# Refining a minibinder against aminodeoxychorismate lyase

The target was aminodeoxychorismate lyase from Clostridiales bacterium GWB2_37_7.

Target sequence: MTLDQVVILASIIEREAKWDKDRKTISAVFHNRLKKNMKLESCATVQYLLKDQKPDLTYEDLKVDSPYNTYMYAGLPIGPISSPGAKSIEAALYPDDVDYLFFFVSKDGSHIFSRTYEEHLNAQNKLK

Starting binder: QSSAASLSRVAGGLNPQPGMTRKEAIEYMRKIIEVPRNMGASEEELEELREYYRDILEREYPNQ

Predicted complex (target, then binder):
Amino acid sequence: MTLDQVVILASIIEREAKWDKDRKTISAVFHNRLKKNMKLESCATVQYLLKDQKPDLTYEDLKVDSPYNTYMYAGLPIGPISSPGAKSIEAALYPDDVDYLFFFVSKDGSHIFSRTYEEHLNAQNKLK
Amino acid sequence: QSSAASLSRVAGGLNPQPGMTRKEAIEYMRKIIEVPRNMGASEEELEELREYYRDILEREYPNQ
């Protein structure tokens, strides 16, 4: 990764993570998706391109045609979406060594990680 | 109208994976729609998700 790519990834981690303990694992998911050419699908990138004017996004919002929109284009967004702190930069450089590809945010703000789509669906259904 | 709360809880897995055929992508989309349905999404919300998937199919999985 180039320095610019590290900063961009860290800026996404900065906005995704609520807890420091999740930063390196969130980074691992994004690194694994980049390696597989999967879309990052970060809501934070869409909120940024809408200038944080909508606390609740709609499915229509995810279709906005922008190089920042990680629901529409694979890879990193074209630029940073925040000023990342040192812990987010560290996580971008040194992700956890795990094979997770999915996560969702539970009610308490913690992230729940999964390796496969089936695990991801099962975990979401258990949290009803 | 309230789909953003669902979206902020689900990061990843909305779009089909790269390399899928159109038929595989449609099957994937049918499975994903059941997540918000099982969580109590309105029919209006589910229709918005179907429109999202229709646009993805036409854009990225044309011609089947």

All structures and binding changes described here are computational predictions, not experimental measurements.

The starting design, the first lead, was a 64-residue minibinder with three helices and a short strand that paired with the target's backbone at F103 and V105. The loop after that strand hydrogen-bonded to target E41. Helices 1 and 3 gathered around target Y59 and L62, while helix 2 rested on target Y117 and L121. Each step mutated the binder, starting from the current lead.

## 1. L49F and R59E

Computed binding went down with L49F and R59E in helix 3. The phenylalanine lay against target Y59 as the leucine had, adding bulk but no new partner. R59 had only grazed target M72, and the glutamate made no lasting contact. These small differences left the decline unexplained, and the starting design stayed.

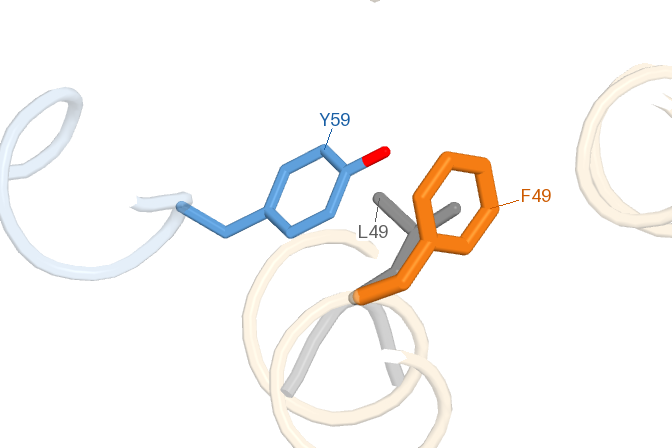
L49F beside target Y59, with the old side chain gray, the new one orange and the target blue. In every panel, a dashed line is a polar contact in that particular model; the description keeps to bonds found in a majority of the models.

## 2. V10D, A11Y and E48M

Combining V10D, A11Y and E48M gave a far poorer predicted binder that could not be placed reliably. A11 had paired with target F103, V10 had skimmed nearby aromatic residues, and E48 had touched target Y59. A large ring or a new charge may have disrupted the strand pairing.

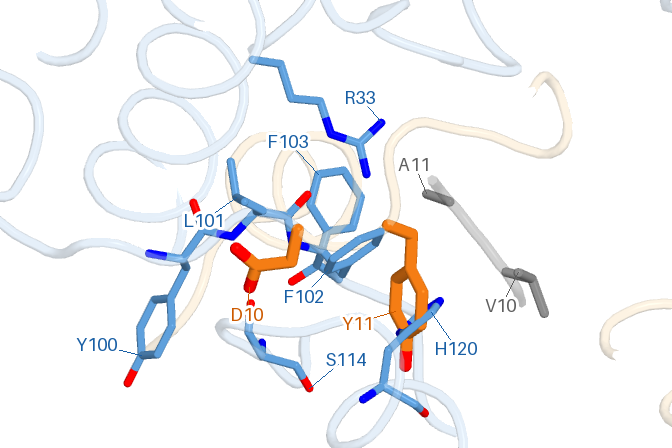
A11Y and V10D overlaid on the earlier pose, near target F102, F103 and H120.

## 3. G12M and I32V

The calculation favored G12M with I32V, and this variant became the current lead. In the loop, methionine kept the backbone hydrogen bond to target H120 and reached target V29, R33, F102 and F103. V32 still touched target Y117. Covering more nonpolar surface may have outweighed the loss of binder A4's contacts with target L57.

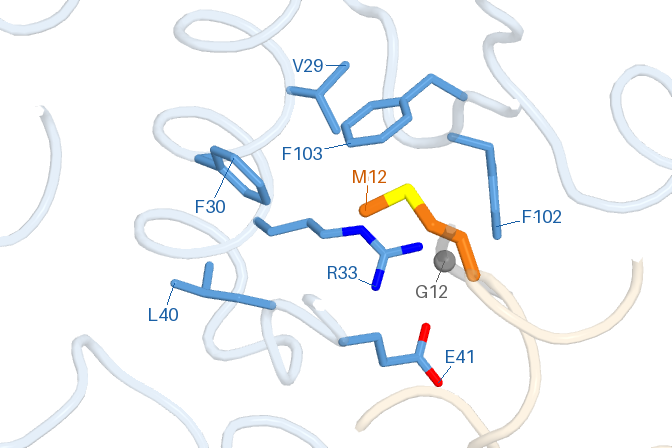
G12M among target V29, R33, F102 and F103.

## 4. V10T, Y28F and E51R

Together, V10T, Y28F and E51R were expected to reduce affinity sharply and were discarded. V10 had brushed target Y59, Y28 had leaned on target Y117, and E51 had sat near the like charge of target E60. Arginine could in principle have relieved that repulsion, but the variant had no dependable placement, leaving the cause unclear.

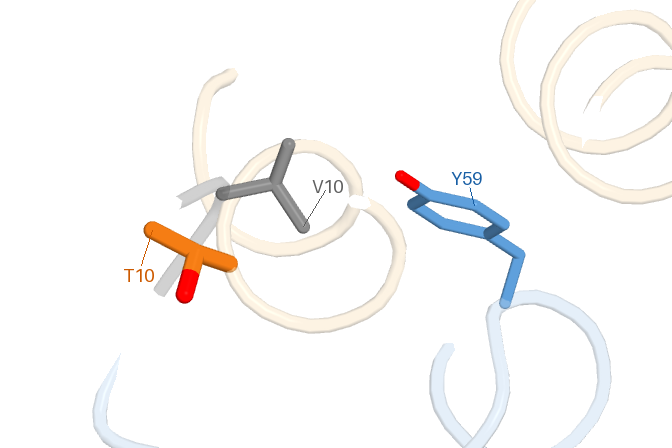
V10T overlaid on the earlier pose, beside target Y59.

## 5. A11S and E48A

With A11S and E48A, the modelled interaction got stronger, and both were carried forward. A48 touched target Y59 and E60, so removing a negative charge beside that glutamate plausibly helped. Position 11 lost its backbone hydrogen bond to target Y71 and made only glancing contacts. The binder also shifted, bringing V10 onto target L57, T58 and L62, and neither mutation could be credited alone.

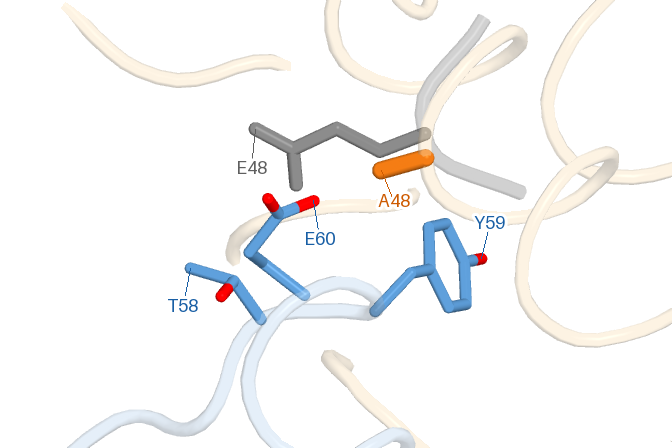
E48A next to target T58, Y59 and E60.

## 6. M12G, V35F and P36E

The variant carrying M12G, V35F and P36E was a better predicted binder and took over as the current lead. The restored glycine gave up methionine's packing, but its backbone hydrogen-bonded to target E41 as well as H120. On helix 2, the larger F35 spanned target L121 and Q124, while E36 formed a hydrogen bond to target Y59 that proline's side chain could not offer. The pose moved again, settling binder L7 against target L57, T58 and Y59.

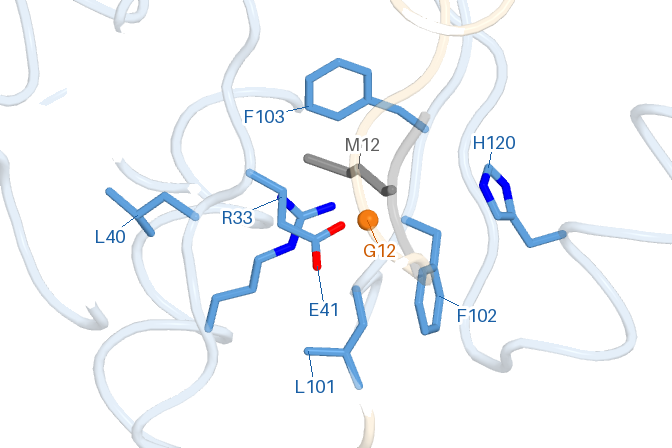
M12G near target R33, E41, F102, F103 and H120.

## 7. K23E and R59K

Computed binding was essentially unchanged by K23E and R59K, so neither was kept. Position 23 stayed off the interface. Lysine at 59 lost arginine's salt bridge to target D65 but still engaged target M72 and Y73. A new salt bridge from binder D55 to target K63 may have compensated.

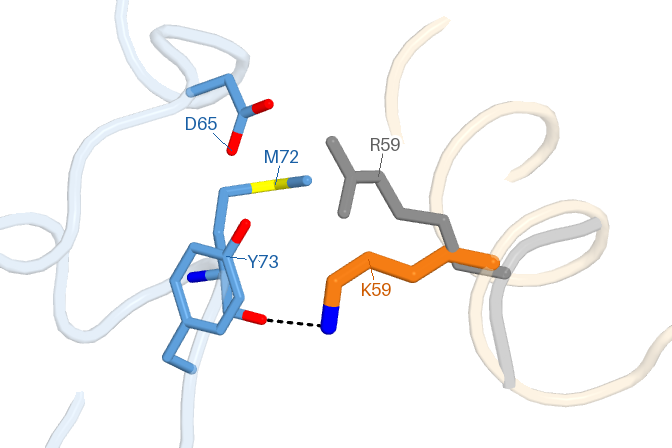
R59K beside target D65, M72 and Y73.

## 8. G13S, N15S and R59E

The calculation strongly disfavored G13S, N15S and R59E together. Both serines maintained hydrogen bonds to target E41, but the shorter S15 no longer reached target K39. Reversing the charge at 59 removed the contacts with target D65, M72 and Y73, and binder R9 stopped pairing with target V105. These losses probably outweighed S13's new packing against target F102 and Y117.

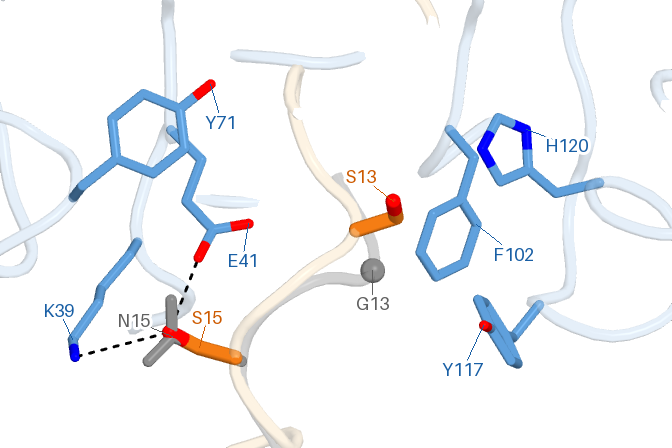
N15S and G13S near target K39, E41, F102 and Y117.

## 9. A5K and G12L

A5K with G12L made a poorer predicted binder. The lysine found no stable partner. Leucine occupied much the same patch as methionine had, at target R33, F102 and F103, but position 12 lost its hydrogen bond to target E41, and binder R9 came unpaired from target V105. In this lead, filling the patch apparently cost more than it returned.

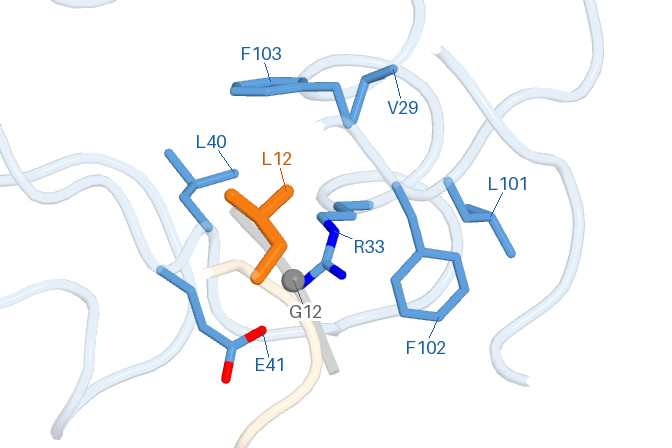
G12L among target R33, E41, F102 and F103.

## 10. R9Y, Y28K and M39Y

The modelled interaction got much weaker with R9Y, Y28K and M39Y. Y9 still touched target V105 but lacked the backbone pairing, and K28 scarcely reached target Y117, where the aromatic ring had rested. Y39 met target K128 as methionine had. A loosened strand and the lost ring contact were plausible causes.

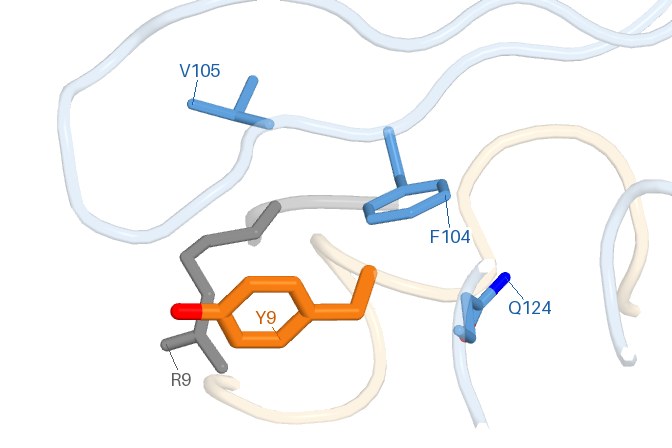
R9Y beside target F104, V105 and Q124.

## 11. G13A and L14H

Introducing G13A and L14H was expected to reduce affinity. Alanine touched target Y117, but binder positions 12 and 13 both lost their backbone hydrogen bonds to target E41, suggesting that this turn suited glycine's flexibility. The more polar histidine gained a hydrogen bond to target Y59 while giving up leucine's contact with target Y71.

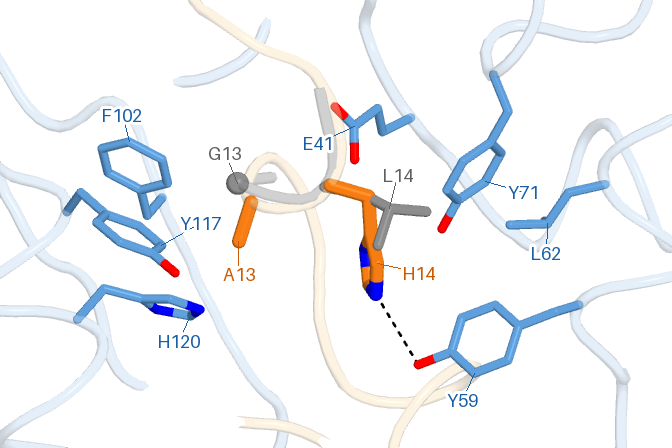
L14H and G13A near target E41, Y59, Y71 and Y117.

## 12. E45W and Y52E

Computed binding fell steeply with E45W and Y52E, and no trustworthy arrangement of the complex emerged. E45 had been peripheral, whereas Y52 had nestled among target L62, K63, Y71 and M72 and hydrogen-bonded to the Y71 backbone. Replacing that ring with a short, charged side chain was the likelier problem.

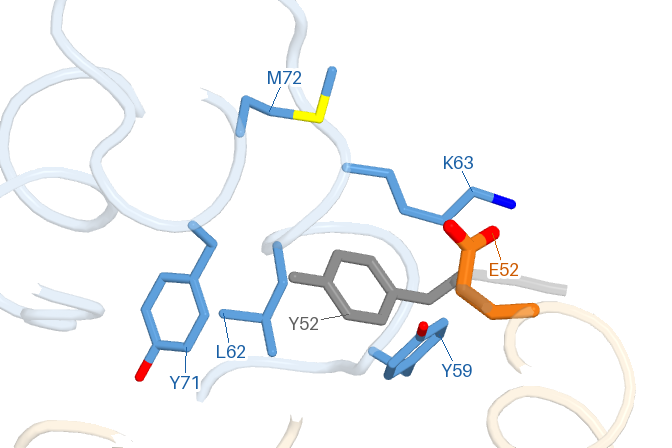
Y52E among target L62, K63, Y71 and M72.

## 13. S11Y and N15E

S11Y and N15E produced a much poorer predicted binder. In the current lead, the small S11 hydrogen-bonded to target R33 and to the backbone of target L40, E41 and F103. Tyrosine lost these bonds and simply lay against target F103 and V105, probably being too large for the site. E15 gained a salt bridge to target K39 but brought a negative charge close to target E41.

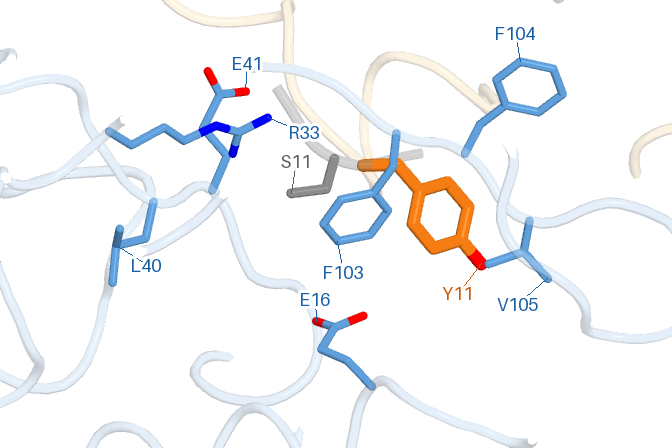
S11Y near target R33, L40, E41, F103 and V105.

## 14. L7V, L14M and N38D

The set L7V, L14M and N38D was disfavored by the calculation. Valine traded target T58 for Y71, methionine preserved leucine's partners, and position 38 lost its backbone hydrogen bond to target K128. These modest changes pointed to no single cause.

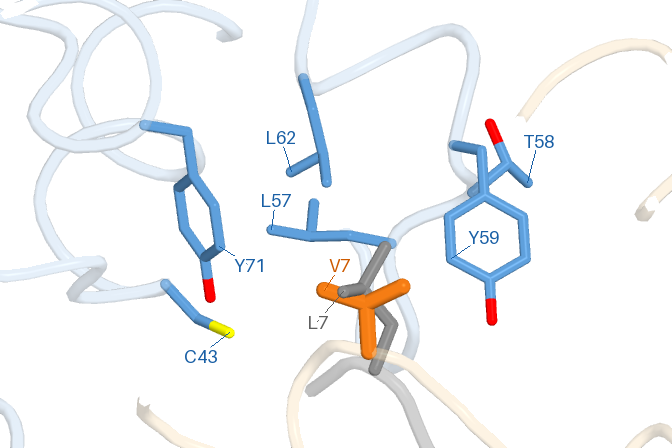
L7V among target L57, T58, Y59, L62 and Y71.

## 15. P18T and E60Y

P18T and E60Y were expected to reduce affinity greatly, and the binder's position became uncertain. P18 had rested on target M38, and binder E60 had formed a salt bridge with target K39. Losing both proline's rigidity and the charge pair may have released this edge of the interface.

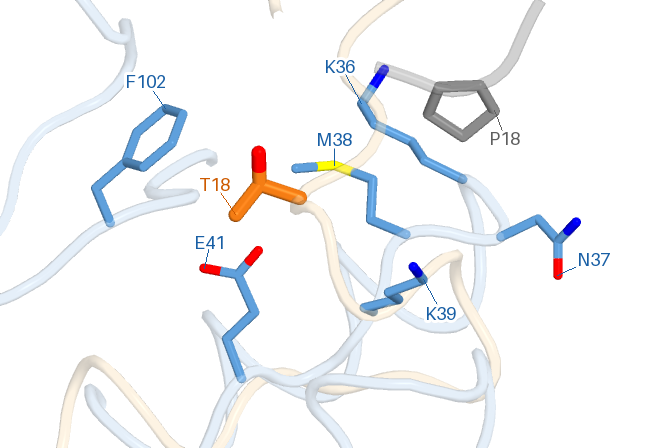
P18T overlaid on the earlier pose, near target M38 and K39.

## 16. S3T, F35W and A48M

The modelled interaction held about steady with S3T, F35W and A48M, so the current lead stayed. T3 gained packing against target Y59, while M48 only grazed target E60. Tryptophan kept target L121 and exchanged Q124 for N125, suggesting room for either aromatic side chain.

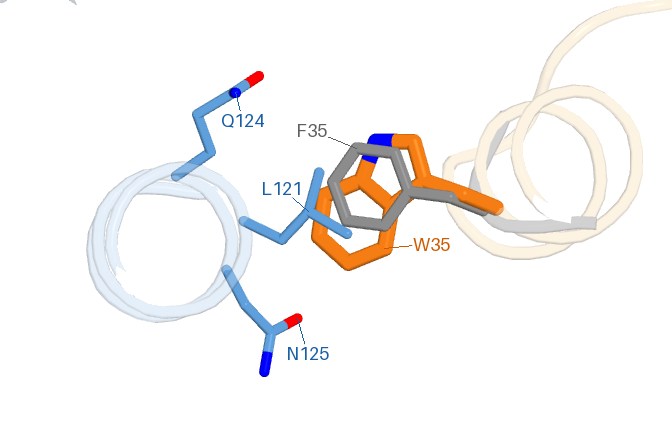
F35W beside target L121, Q124 and N125.

## 17. S8W, L49Y and Y52M

Computed binding dropped far with S8W, L49Y and Y52M. Tryptophan added contacts with target C43, P55 and L57, and Y49 stayed on target Y59. M52, however, retained only target K63 among tyrosine's partners. As in step 12, losing the ring at 52 probably mattered, although neither step isolated it.

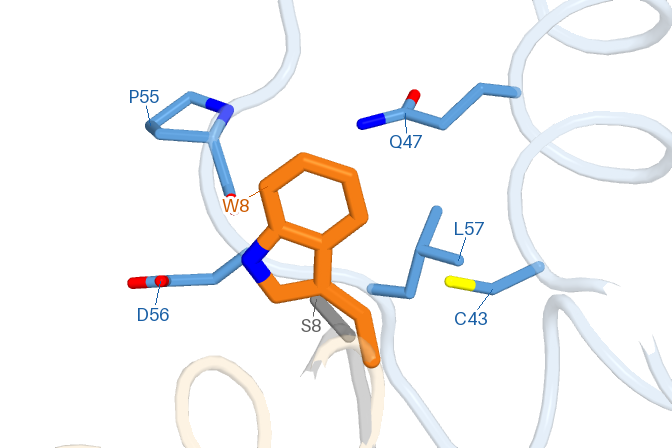
S8W near target C43, P55 and L57.

## The resulting design

The best design came from step 6 and was a far better predicted binder than the start, with a confidently modelled interface. It carried A11S, I32V, V35F, P36E and E48A, and position 12 had returned to glycine.

Final binder: QSSAASLSRVSGGLNPQPGMTRKEAIEYMRKVIEFERNMGASEEELEALREYYRDILEREYPNQ

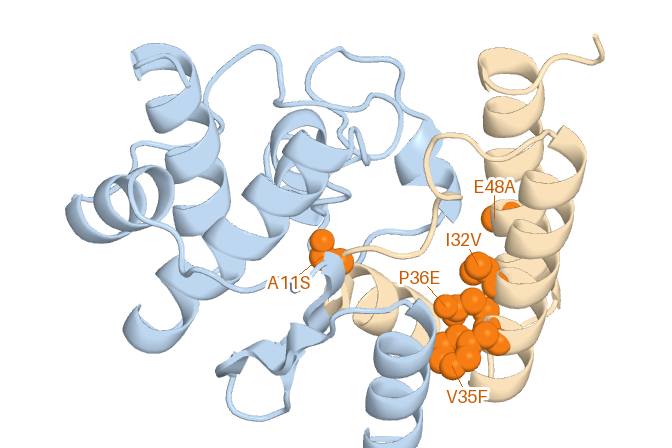
The final complex, with the target pale blue, the binder pale orange and side chains that differ from the start as orange spheres.

## What this target wants

Because mutations came in groups, preferences at single positions were inferences. The predictions favored a binder strand paired with target F103 and V105, with a small serine at 11, followed by a loop whose G12, G13, L14 and N15 hydrogen-bonded to target E41. Around target Y59 they favored nonpolar L7, L14 and L49, a hydrogen-bond acceptor at 36 and an uncharged residue at 48. Aromatic side chains suited binder position 52 against target Y71 and M72, position 28 against target Y117, and position 35 against target L121. At the rim, binder R59 and E60 complemented target D65 and K39.

The predictions disfavored variants with tyrosine at 11, glutamate at 59 or no ring at 52, and generally those that gained side-chain packing at the expense of the strand and loop's backbone hydrogen bonds.